Edits to a minibinder against a Rhodospirillales HEPN domain protein

The binder covered a helical surface on a HEPN domain-containing protein from Rhodospirillales, where aromatic and aliphatic side chains lay among several arginines and a few acidic residues. Nothing here was measured: the structures were computed, and each edit's effect was inferred from how a model judged the predicted interface.

Target sequence: MKRKRYFPRPQPAGAVRPFETAEEAWFWFMRAHRARRDGQRFEAGGGMARPCEADDVYLAAVTLVRAGVLKVLHLRTLLEFGARDRPPDARLRDEARPARLWDEALDRMTTVLRRKGILA

Starting binder, 69 residues: SDEQFARRAALNSAIVREEAAEAGLSDNKTEFIIFRALQLIIANPGLPDEEYFKKFRVQLAEDIPEYKQ

This is the structural model for those sequences.
């Protein structure tokens, strides 16, 4: 028999919760963009209050590209797999290099997102 | 390809920044217009440059409107 805590209503949206990872934040931005493009209302933070607008995550990546910290192919990989709503799979031959670029890009974003309070 | 993406991205960003500056758009709005142009590259890898840039120009006219309807 399985026992679990039951929460009879959704958690309140009063607390601001930073993202745990740059990857989580990036997919959140990409989902917000898809919703806006499709004319759908997007709930900020995926049901939680977040410490920023979704667009702030993208602008952080752009800042790093303009500073030369990220290359244009890092941004391509973020955009391409962000649109697929999954990371590249390093075990696939044609995704091995994108997977390295993905990990490198998100690692480099982590410092700036943490400084902005977007990540924990 | 990597080379196609980089070439189209460089041309698109230069065009968008010039036209956005002429239109008086903020830096942030300019970067989101570039974002949309980059998505258009990713969505159309099989188009020759001529056809891709036609689509880019149509999209850019929507993003930097000279007359609001």
């Amino acid at each position: 028999m399985k026992r679990k805590r039951y929460f009879p209503r959704p958690q309140p949206a009063g607390a601001v919760r930073p993202f745990e990872t740059a990857e989580e934040a990036w997919f959140w931005f990409m989902r917000a963009h898809r919703a806006r493009r499709d004319g759908q209302r997007f709930e900020a933070g995926g049901g939680m209050a977040r410490p920023c607008e979704a667009d702030d995550v993208y602008l952080a990546a752009v800042t790093l590209v303009r500073a030369g910290v990220l290359k244009v192919l890092h941004l391509r990989t973020l955009l391409e797999f962000g649109a697929r709503d999954r990371p590249p799979d390093a075990r696939l031959r044609d995704e091995a290099r994108p997977a390295r670029l993905w990990d490198e890009a998100l690692d480099r974003m982590t410092t700036v997102l943490r400084r902005k309070g977007i990540l924990a | 390809s990597d080379e196609q993406f980089a070439r189209r991205a460089a041309l698109n960003s230069a065009i968008v920044r010039e036209e956005a500056a002429e239109a008086g758009l903020s830096d942030n709005k300019t970067e989101f217009i570039i974002f949309r142009a980059l998505q258009l590259i990713i969505a159309n890898p099989g188009l020759p440059d001529e056809e891709y840039f036609k689509k880019f120009r149509v999209q850019l006219a929507e993003d930097i409107p000279e007359y609001k309807q």

On the binder's first helix, Asp2 formed salt bridges with target Arg76 and Arg97, Phe5 rested on target Val72 and Arg76, and Arg17 lay near target Arg66. On its second helix, Glu31 paired with that same arginine, Phe32 and Phe35 met the patch around target Phe29 and Tyr58, and Leu38 and Ile42 shared target Leu79. Each variant carried two binder edits made on the incumbent, the best design up to that point.

Phe35Val+Leu38Ser changed a ring that touched target Phe29, Met30, His33, Tyr58 and Leu79, and a leucine that also met Leu79. The variant came out far behind the starting design in the prediction and could not be placed with confidence. Shrinking both side chains probably removed too much nonpolar surface.

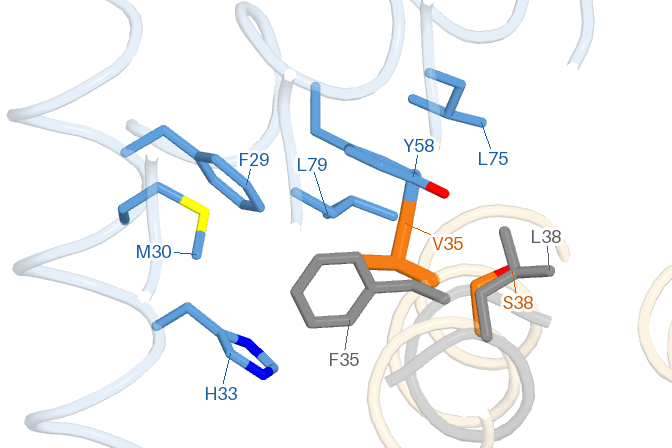
Phe35Val+Leu38Ser, with old side chains in gray, new ones in orange, and target Phe29, Met30, His33, Tyr58, Leu75 and Leu79 in blue. Only one of the repeated predictions is pictured each time, with dashes for its possible hydrogen bonds; the description keeps to bonds found in a majority of the models.

Ala6Glu+Glu66Tyr replaced a first-helix alanine that grazed target Val72 and a third-helix glutamate with no steady contact. This pair outperformed the start in silico and became the incumbent. Glu6 reached target Leu73, Tyr66 brushed target Arg36, and the backbone of binder Glu31 gained a hydrogen bond to target Tyr58. Longer reach at position 6 may have helped, though this comparison could not separate the edits.

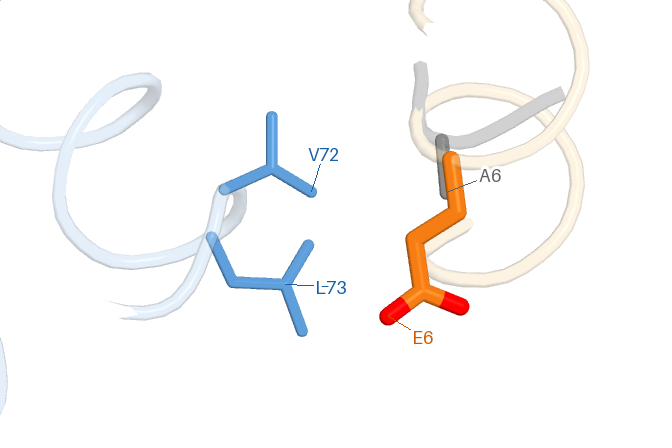
Ala6Glu beside target Val72 and Leu73.

In Glu6Gln+Leu38Glu, the outgoing glutamate had touched target Leu73, and the leucine target Leu75 and Leu79. The result was expected to be a much weaker binder than the incumbent, and no reliable pose emerged. A charge placed against two leucines seemed the likelier cause, since burying a carboxylate costs it its water.

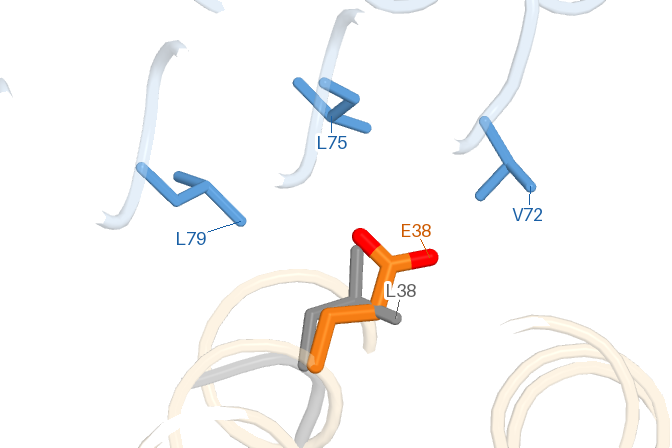
Leu38Glu, laid onto the earlier design's pose, near target Val72, Leu75 and Leu79.

Ser1Ile+Phe32Met altered the terminal serine, which skimmed target Arg76, and a ring lying against target Phe29, His33, Asp55, Tyr58 and Leu59. It underperformed the incumbent in silico. Ile1 still only skimmed the arginine, Met32 kept target Phe29, Asp55 and Tyr58, and binder Asp2 lost its salt bridge to target Arg76. The cost could have arisen at either site.

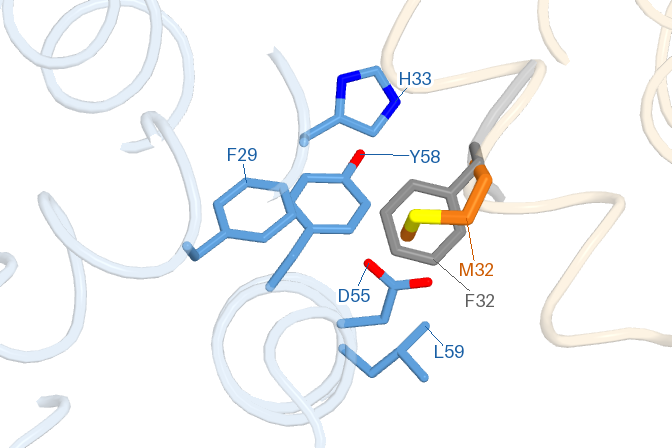
Phe32Met among target Phe29, His33, Asp55, Tyr58 and Leu59.

Glu6Leu+Tyr66Glu exchanged the glutamate on target Leu73 and reverted the tyrosine that brushed target Arg36. The prediction put it about level with the incumbent, which was retained. Leu6 lay against target Val72 and Leu73, while Glu66 had no steady partner. Because this variant differed from the start only at position 6, a longer side chain there, charged or not, appeared sufficient for the earlier gain.

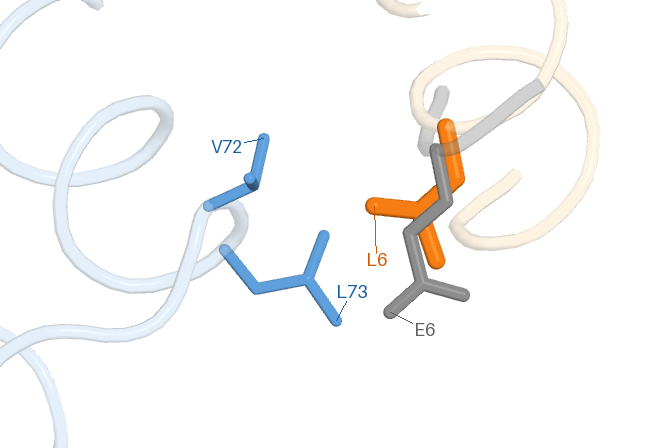
Glu6Leu beside target Val72 and Leu73.

Phe5Val+Ile42Tyr edited the ring on target Val72 and Arg76 and the isoleucine on target Arg76, Leu79 and Glu80. It fell far behind in the prediction, with no dependable placement. Valine may have left a gap, tyrosine may have crowded its site, or both.

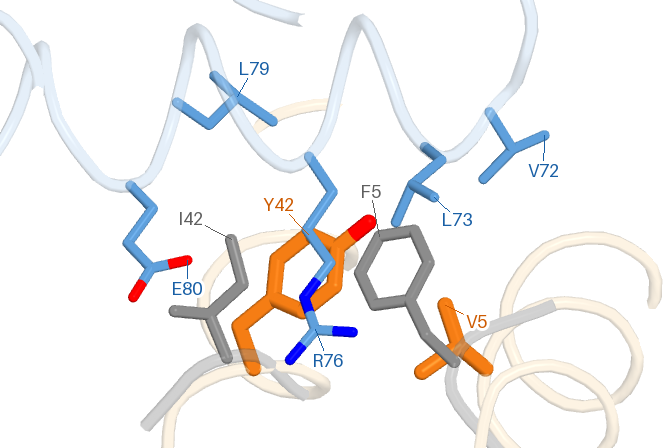
Phe5Val+Ile42Tyr with target Val72, Leu73, Arg76, Leu79 and Glu80.

Phe32Ala+Ile42Thr replaced the ring on the target's Phe29 and Tyr58 patch, along with that same isoleucine. A much weaker binder was predicted. Ala32 only grazed target His33 and Arg36, and Thr42 kept just target Glu80. Both smaller side chains apparently surrendered useful hydrophobic packing.

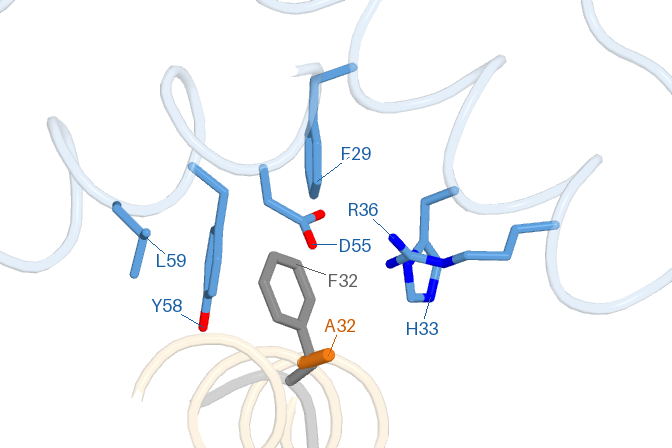
Phe32Ala with target Phe29, His33, Arg36, Asp55, Tyr58 and Leu59.

Phe5Ile+Ala9Lys changed two first-helix residues facing target Val72, the ring in close contact and the alanine scarcely touching. The variant underperformed heavily in silico and had no trustworthy pose. Branched isoleucine may have fitted the ring's place poorly, and lysine added positive charge toward an arginine-rich surface.

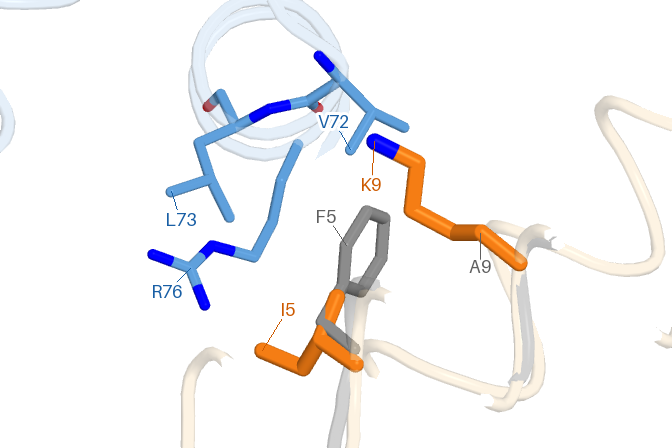
Phe5Ile+Ala9Lys, laid onto the earlier design's pose, near target Val72, Leu73 and Arg76.

Ser1Gln+Arg17Tyr replaced the serine skimming target Arg76 and the arginine near the like charge of target Arg66. It came out far behind the incumbent in the prediction. Yet Gln1 hydrogen-bonded to target Arg76, and Tyr17 both lay against and hydrogen-bonded to target Arg66. Binder Leu38 lost target Leu75, but the contacts did not explain so large a drop.

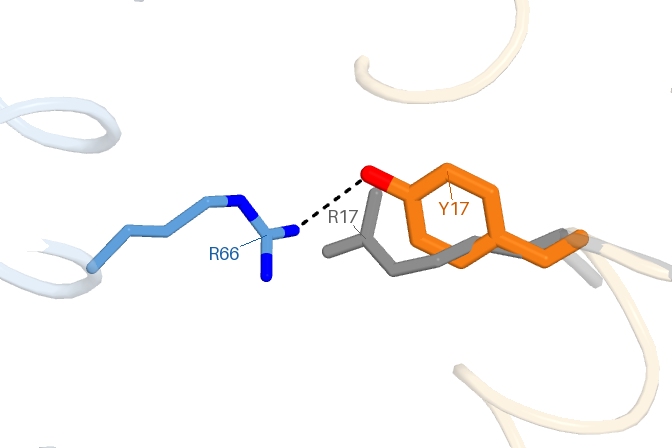
Arg17Tyr beside target Arg66.

Phe5Trp+Leu38Ile swapped the ring on target Val72 and Arg76 and the leucine on target Leu75 and Leu79. Its expected binding was much weaker. Trp5 kept the ring's partners, but Ile38 reached only Leu79, and binder Asp2 and Glu6 both lost target Leu73. Shape seemed to matter even when hydrophobic character was preserved.

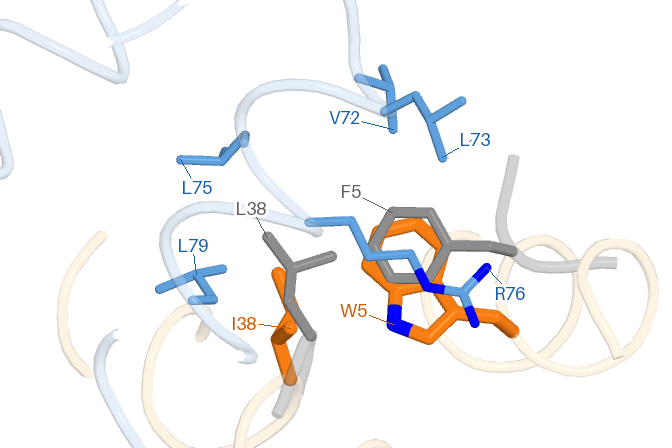
Phe5Trp+Leu38Ile with target Val72, Leu73, Leu75, Arg76 and Leu79.

Arg17Tyr+Ile42Tyr revisited the arginine near target Arg66 and the isoleucine on target Arg76, Leu79 and Glu80. In silico it trailed by a wide margin, and its position on the target was uncertain. Both variants carrying Tyr42 had lacked a reliable pose, suggesting that the ring was too bulky there.

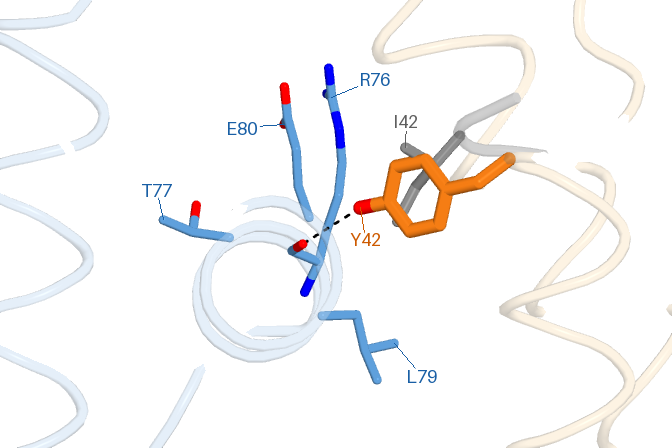
Ile42Tyr with target Arg76, Thr77, Leu79 and Glu80.

Ala9Glu+Phe32Lys put charges in place of the alanine grazing target Val72 and the ring whose partners included target Phe29, Asp55 and Tyr58. The variant came out behind in the prediction. Glu9 settled against target Val72, while Lys32 formed a salt bridge with target Asp55 but sat near the like charge of target Arg36. The ion pair probably repaid only part of the lost aromatic packing.

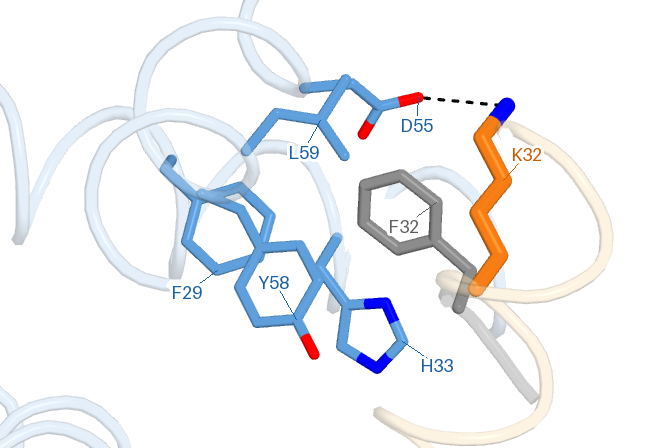
Phe32Lys among target Phe29, His33, Asp55, Tyr58 and Leu59.

Phe5Ser+Tyr67Trp changed the ring on target Val72 and Arg76 and a third-helix tyrosine in faint contact with target His33. It was expected to bind far more weakly, and the model found no convincing arrangement. A small polar serine was unlikely to replace the ring's packing, though the tryptophan's share remained unknown.

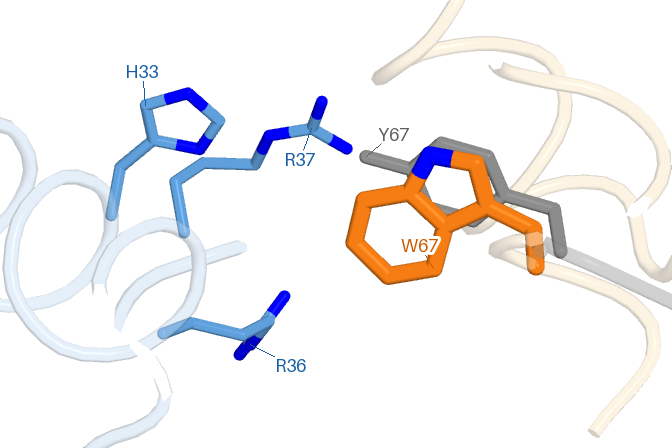
Tyr67Trp near target His33, Arg36 and Arg37.

Phe5His+Tyr66Phe altered that same phenylalanine and the tyrosine brushing target Arg36. The prediction left it far behind, without a credible pose. Since position 66 had tolerated glutamate, the smaller, more polar ring at position 5 was the likelier cause.

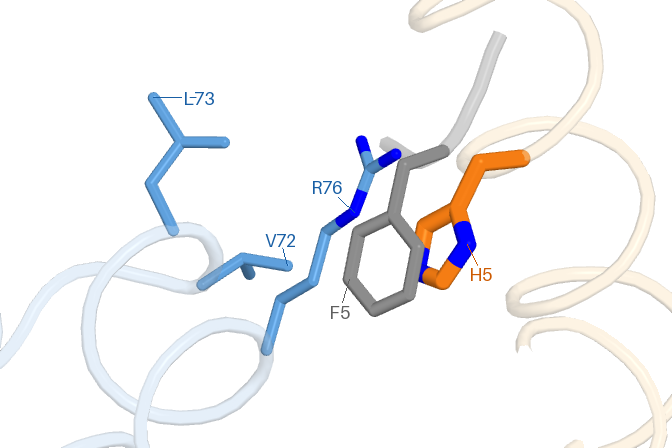
Phe5His with target Val72, Leu73 and Arg76.

Glu6Asp+Arg36Gln shortened the glutamate on target Leu73 and neutralized a second-helix arginine lying against target Arg37. It greatly underperformed in silico. Gln36 touched target His33 and Arg37, but Asp6 merely grazed target Val72, and binder Leu38 and Ile42 lost target Leu75 and Arg76, respectively. This fitted a need for reach at position 6, although the glutamine could also have contributed.

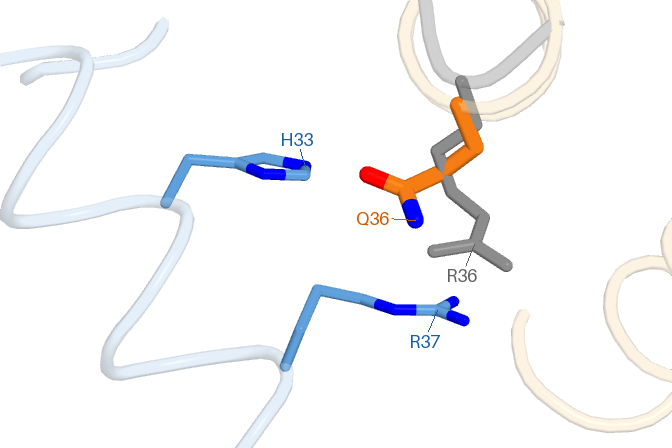
Binder Arg36Gln beside target His33 and Arg37.

Asp2Thr+Phe5Trp replaced the aspartate that touched target Leu73 and paired with target Arg76 and Arg97, plus the ring on target Val72 and Arg76. Predicted binding was much weaker. Trp5 again kept the ring's partners, but Thr2 made only glancing contacts. The missing salt bridges plausibly hurt, though tryptophan had accompanied a large drop even with Asp2 present.

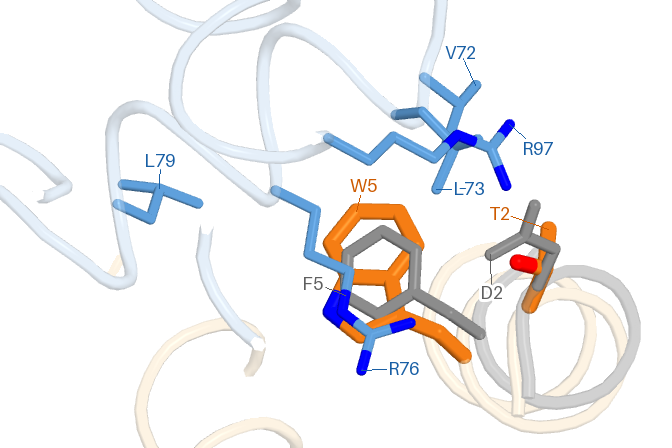
Asp2Thr+Phe5Trp with target Val72, Leu73, Arg76, Leu79 and Arg97.

Ala20Gly+Phe32Met changed a first-helix alanine with no steady target contact and the ring on target Phe29, His33, Asp55, Tyr58 and Leu59. It came out ahead in the prediction and became the incumbent. Gly20 had no steady contact either, Met32 kept all the ring's partners except Leu59, and binder Arg36 gained target His33. Flexible methionine could evidently fit this patch, but it had fallen behind alongside Ser1Ile, so the accompanying edit seemed to matter. The contacts did not explain the gain.

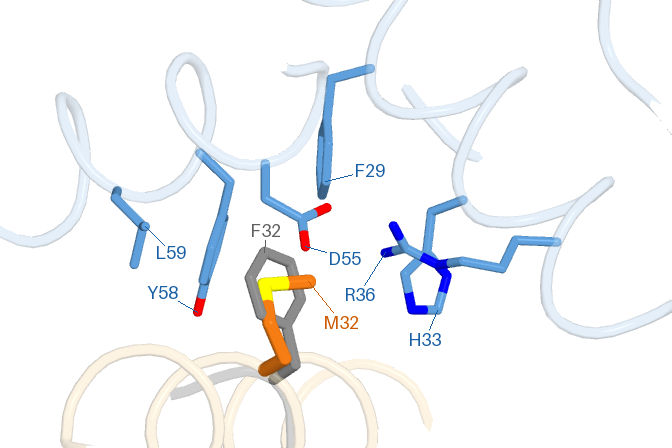
Phe32Met with target Phe29, His33, Arg36, Asp55, Tyr58 and Leu59.

The best design overall carried Ala6Glu+Ala20Gly+Phe32Met+Glu66Tyr and came out far ahead of the start, with a confidently predicted interface. Its third helix also engaged target Arg37, through a salt bridge from Asp63 and packing by Tyr66.

Final binder: SDEQFERRAALNSAIVREEGAEAGLSDNKTEMIIFRALQLIIANPGLPDEEYFKKFRVQLAEDIPYYKQ

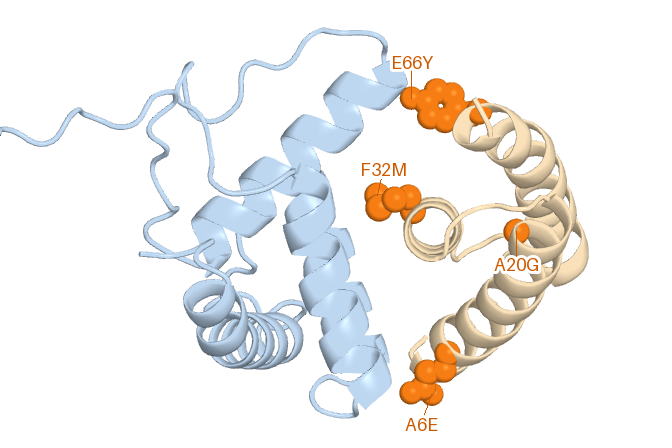
The final complex, with the target in pale blue, the binder in pale orange and side chains that differ from the start as orange spheres.

Although paired edits left most individual effects uncertain, the predictions favored a closely fitted hydrophobic face on the binder: Phe5 on target Val72 and Arg76, Phe35 on the patch around target Phe29 and Tyr58, and Leu38 and Ile42 around target Leu79. They favored a sizeable nonpolar residue at binder position 32, methionine or phenylalanine, and enough length at position 6, as in glutamate or leucine, to reach target Leu73. The best design also kept the acidic Asp2, Glu31 and Asp63 opposite target arginines, though the latter two were never edited.

The predictions disfavored variants that replaced binder Phe5, even with another ring, shrank the second helix's hydrophobic residues to small ones, put a charge at position 38, or placed tyrosine at 17 or 42. Removing the binder's like-charged Arg17 or Arg36 brought no gain in the pairs tried, and new polar contacts did not make up for lost packing.